An arginine projects from a strand of the target, offering a positive charge for salt bridges and a long stem for packing. The target is a DUF4352 domain-containing protein from Mycolicibacter longobardus, and its partner is a helical minibinder of 92 residues. All structures and binding outcomes here are computed predictions, not laboratory measurements.

Target sequence: MNTGEAEAGPASPTVGSEGGFPDLNPVVGHGQTTGAGATITPHSFEYPTNRSPDFPAEKGQWAVLDGELCAGSEPINKTGYGFSLVDAEHHEYKPFDSSRPPFSPSITGTGTLLPSECTRGLVAFDVPQGTNIVFVRWEYPGDGGPLRWAVS

Starting binder: SLLASYKKSIKNKIKALEKYPGLQPFAQYLMENLDKAKDLEDLIKLLEEVMNNPDFKKKRKKYSKDGEVSKIISSLEDALISIQVQKRRLEQ

That arginine, R148, meets S74, E77, D78 and I81 on the binder's fifth helix. Further along this helix, V85 rests on the target's V134 and A150. Each candidate carries mutations in the binder and is compared with the parent, the best design so far.

Should the binder carry V85Q, its affinity is predicted to fall sharply. The valine covers the target's V134 and A150, whereas the glutamine candidate has no reliable bound position. A longer, polar side chain probably suits this nonpolar patch poorly.

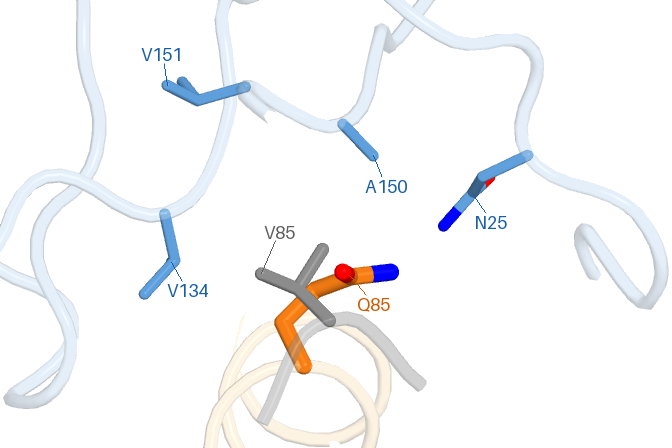
V85Q, with the old side chain in gray, the new one in orange, and target residues N25, V134, A150 and V151 in blue. Only one of the repeated predictions is pictured each time, with dashes for its possible hydrogen bonds; the description keeps to bonds found in a majority of the models.

The modelled interface after Y6K, E49M, Q86Y and R88T is much less stable. In the parent, Y6 lies against the target's H90 and Q86 against its V134, while E49 and R88 make little or no contact. The candidate cannot be placed with confidence, and no single mutation can be blamed.

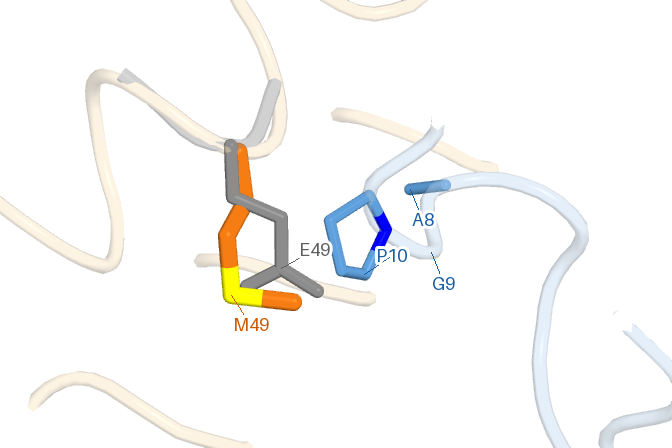
E49M, laid onto the parent's pose, near target residues A8, G9 and P10.

E77Q probably makes little difference to predicted binding. Glutamine gives up the salt bridge to the target's R148 but still leans against it as the binder shifts. The charge at this position thus seems dispensable. The parent is retained.

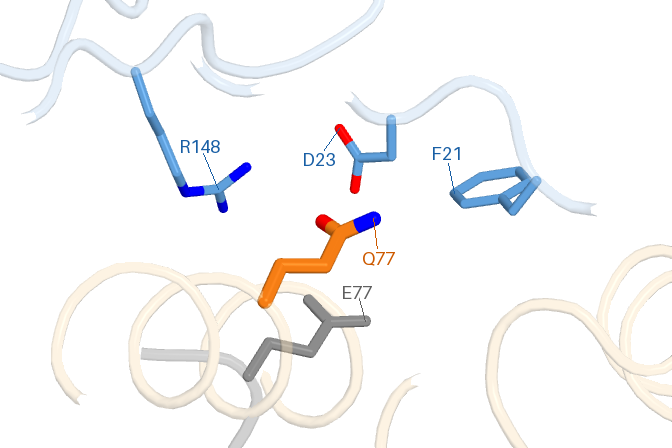
E77Q with target residues F21, D23 and R148.

Binding after S75D is predicted to be stronger. The serine, on the fifth helix, has no steady partner, but aspartate packs against the target's H90 and hydrogen-bonds to it. The binder moves so that its D78 does likewise. Carboxylates are good acceptors for a histidine ring's NH, which may explain the gain. S75D is carried forward.

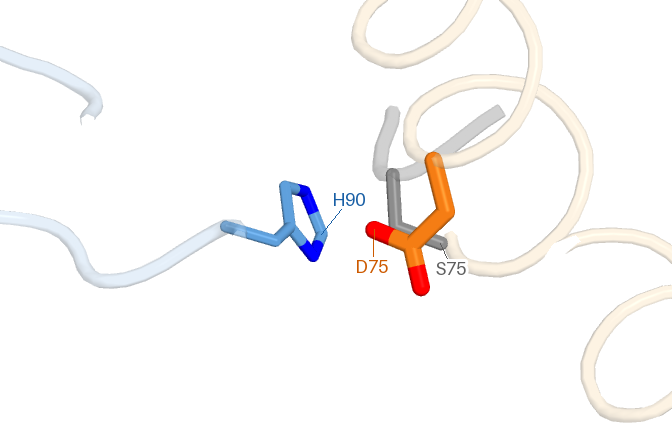
S75D beside the target's H90.

Should the binder also carry S64R, its affinity is expected to rise. Neither serine nor arginine at this loop position holds a lasting contact with the target, so although the binder shifts, the contacts leave the gain unexplained. This candidate becomes the parent.

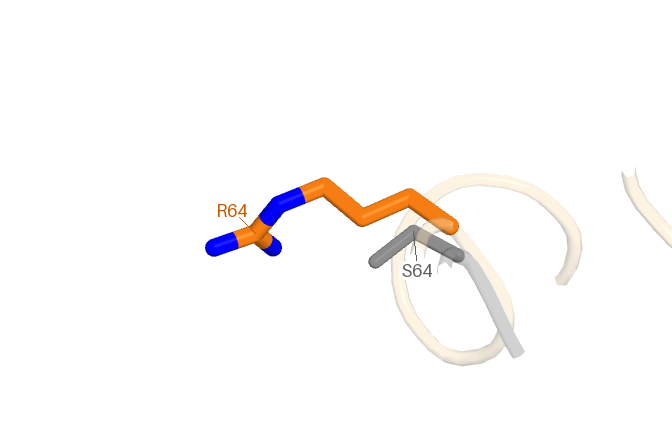
S64R, with no target residue near enough to draw.

The computed interface after M51R, K58N, S74A and V85A is far less stable, with no dependable binding mode. Alanine lacks the hydroxyl that S74 offers the target's R148, and has less bulk than V85 to cover the target's V134 and A150. Either loss could matter, as could changing M51, which grazes the target's F21, or K58, which has no steady contact.

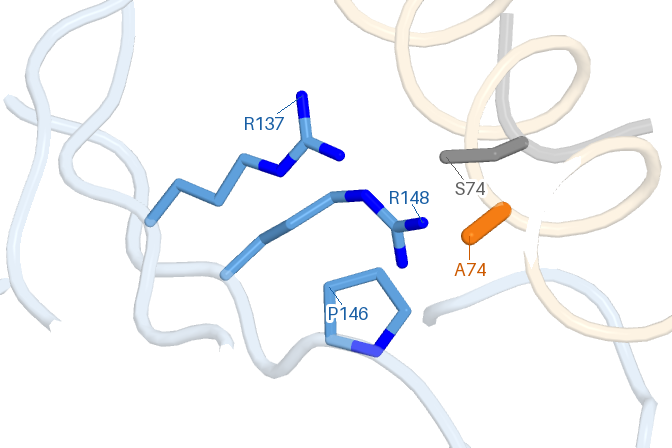
S74A with target residues R137, P146 and R148.

I81M probably impairs binding, according to the prediction. Methionine touches the same target residues as isoleucine does in this parent: N25, F135, R148, W149 and A150. However, the binder shifts and its E77 stops packing against R148, so the cost may be indirect. The parent keeps isoleucine.

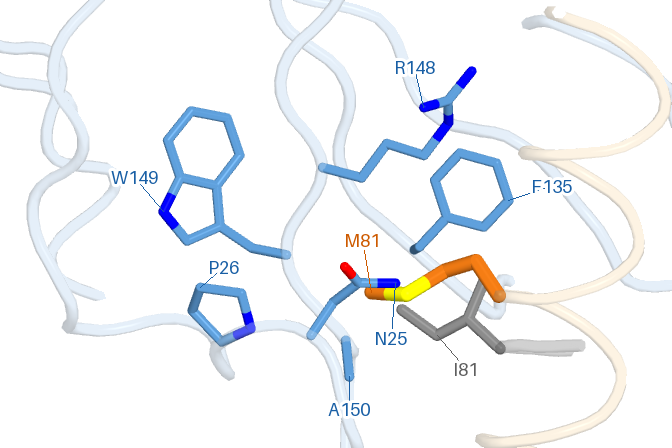
I81M among target residues N25, F135, R148, W149 and A150.

Predicted binding after E49V, D55E, K58R and E77D is much weaker. The first three positions, on helices three and four, have at most a glancing contact, from E49 to the target's M1. The shorter D77 still touches the target's R148 but loses the salt bridge. Since E77Q loses that bridge without harm, this alone is an inadequate explanation.

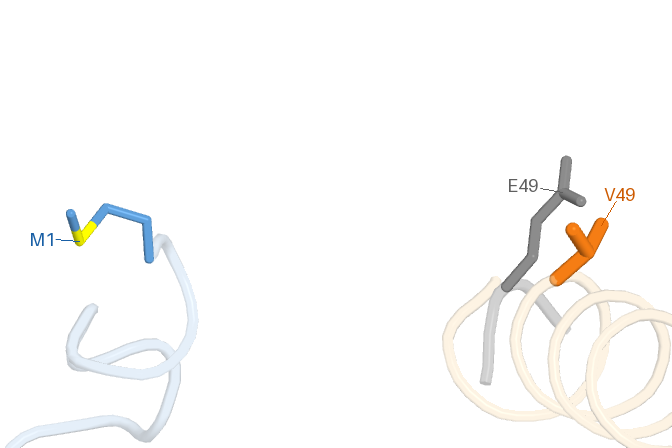
E49V near the target's M1.

Should the binder carry Q84K, its modelled affinity falls. Glutamine, on the fifth helix, hydrogen-bonds to the target's N25, while lysine finds no steady partner. The binder also shifts, and its L80 loses its packing against the target's F21. Both losses plausibly contribute, and the parent stands.

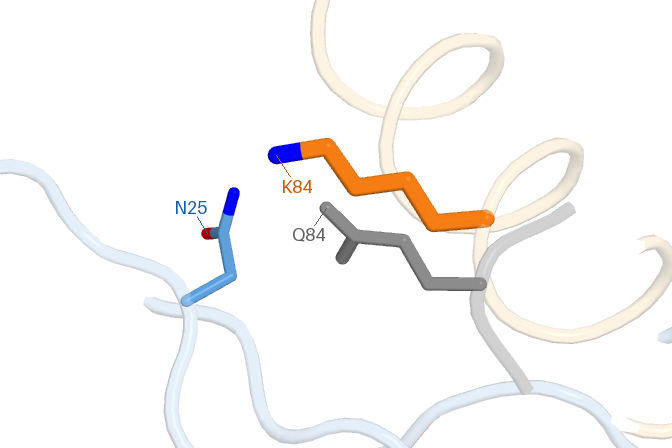
Q84K beside the target's N25.

The interface after E77M, I81T, Q84S and R89E is predicted to be far less stable, and no trustworthy complex emerges. In the parent, E77 pairs with the target's R148, I81 covers the patch around its F135, Q84 bonds to its N25, and R89 bonds to its N132 and the backbone of I133 and V151. Threonine offers less nonpolar surface and glutamate cannot donate arginine's hydrogen bonds, but the individual effects cannot be separated.

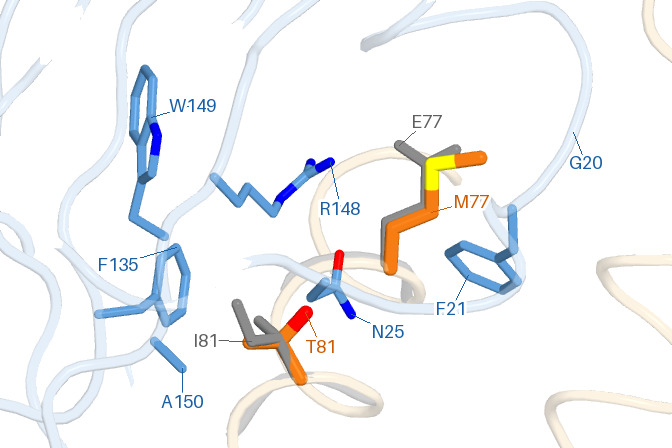
I81T and E77M, laid onto the parent's pose, with target residues including F21, F135, R148 and A150.

Together, K13Y, S74Y, D75E and E77D probably impair binding severely, as the prediction yields no settled arrangement. The parent's S74 and E77 hold the target's R148, while D75 and, faintly, K13 touch the target's H90. Bulky rings and acids of altered length may disturb both polar sites.

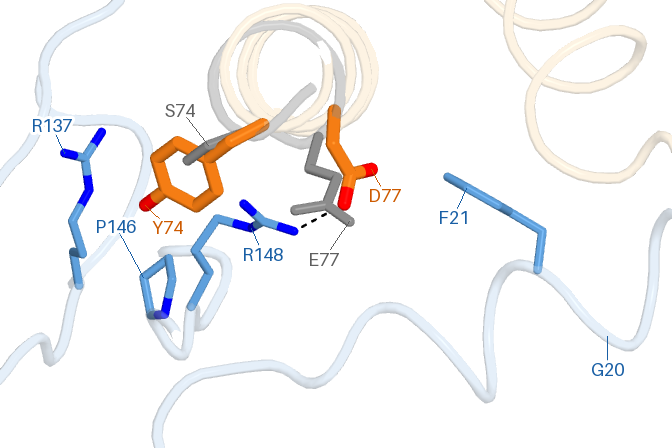
S74Y and E77D with target residues including F21, R137 and R148.

Computed binding after K59I, I81M, S82I and Q84K is stronger. Where S82 only brushes the target's A88 and V134, isoleucine nestles among its V86, A88, H90, V134 and F135. The binder shifts, adding packing from Q86 to the target's A88 and from R89 to its V134, though E77 loses packing against its R148. M81 still covers the target's F135, R148 and A150, K84 merely skims its L24, and position 59 has no steady contact before or after.

Because I81M and Q84K are each unfavorable alone, filling a largely nonpolar patch with I82 is an attractive explanation, although no candidate isolates it. All four mutations pass into the new parent.

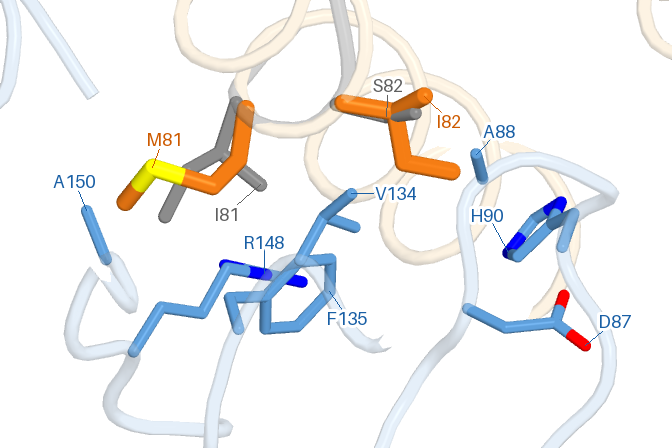
I81M and S82I, with the old binder laid onto the new pose, among target residues including A88, H90, V134 and F135.

Should the binder carry Y6H, its affinity is expected to hold about steady. This first-helix tyrosine now scarcely reaches the target's A88, and histidine makes no lasting contact. The binder's K13 loses a hydrogen bond to the target's H90, and Q86 releases the target's A88 and N132, suggesting that these contacts contribute little. The parent keeps tyrosine.

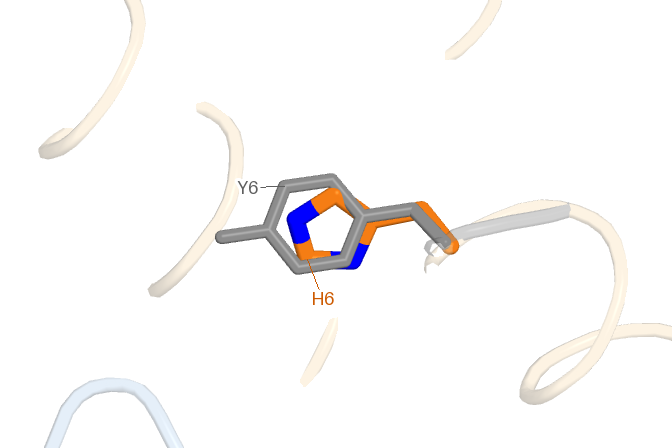
Y6H, with the old binder laid onto the new pose and no target residue near enough to draw.

The modelled interface after Y6F, D75E, I82T and Q86R is much less stable. The smaller, more polar T82 retains only the target's H90 and V134, and the binder's E75 and D78 both lose hold of H90. R86 keeps the target's A88 but drops the bond to its N132, while F6 stays peripheral. A shift also brings the binder's E91 near the like-charged D23 of the target. Any of these changes may contribute, and the parent is unchanged.

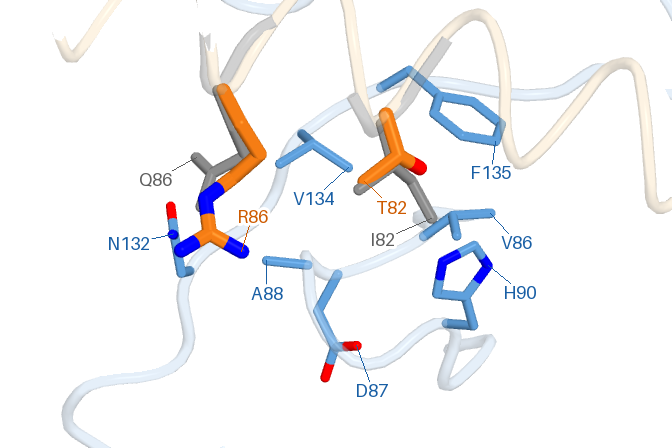
I82T and Q86R with target residues including A88, H90, N132 and V134.

S74R, D78Y, K84Y and R88V are predicted to impair binding greatly, leaving no credible docking. In the parent, D78 forms salt bridges with the target's R137 and R148, S74 bonds to the same R148, and R88 and, marginally, K84 meet the target's L24. Removing an acid while adding a positive charge beside two arginines is a plausible cause, though not a separately tested one.

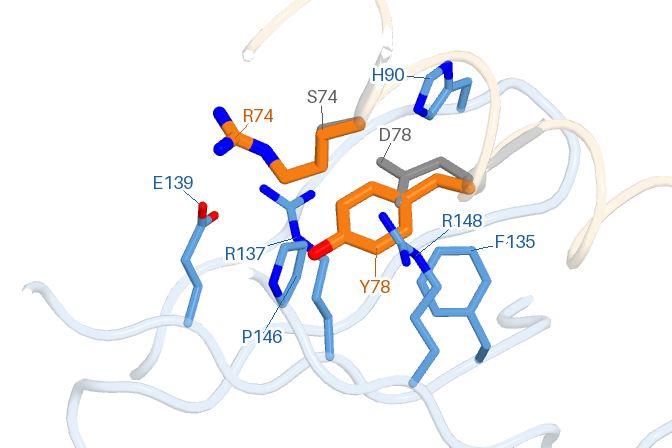
D78Y and S74R, laid onto the parent's pose, with target residues including H90, F135, R137 and R148.

The best design overall carries K59I, S64R, S75D, I81M, S82I and Q84K. It is predicted to bind far better than the starting binder, through a confidently modelled interface.

Final binder: SLLASYKKSIKNKIKALEKYPGLQPFAQYLMENLDKAKDLEDLIKLLEEVMNNPDFKKIRKKYRKDGEVSKIISDLEDALMIIKVQKRRLEQ

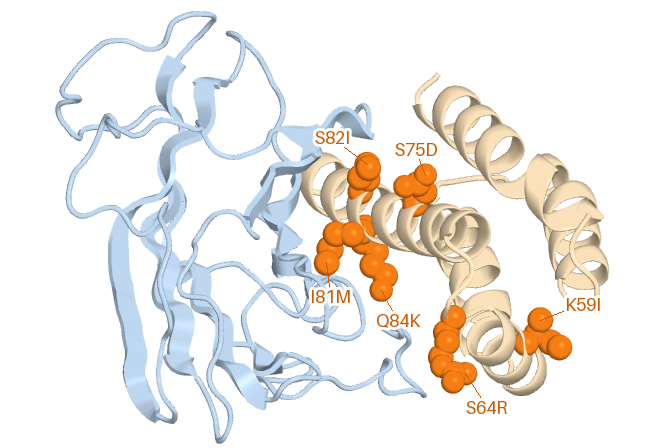
The final complex, with the target in pale blue, the binder in pale orange, and side chains that differ from the start as orange spheres.

For this target, the predictions favor a helix that is polar at one end of its binding face and nonpolar in the middle. At the polar end, the binder's small S74 hydrogen-bonds to the target's R148, D78 pairs with the target's R137 and R148, and D75 meets its H90. Position 77 accepts glutamate or glutamine. In the middle, hydrophobic side chains at binder positions 81, 82 and 85 cover the strands around the target's V134, F135 and A150. Beyond them, the binder's R89 donates hydrogen bonds to the target's N132 and nearby backbone.

The predictions disfavor polar glutamine at position 85, and I81M or Q84K made alone. With less certainty, since the mutations come in groups, they also argue against threonine at 81 or 82, bulky or positive residues facing the target's arginines, a longer acid at 75, and a reversed charge at 89.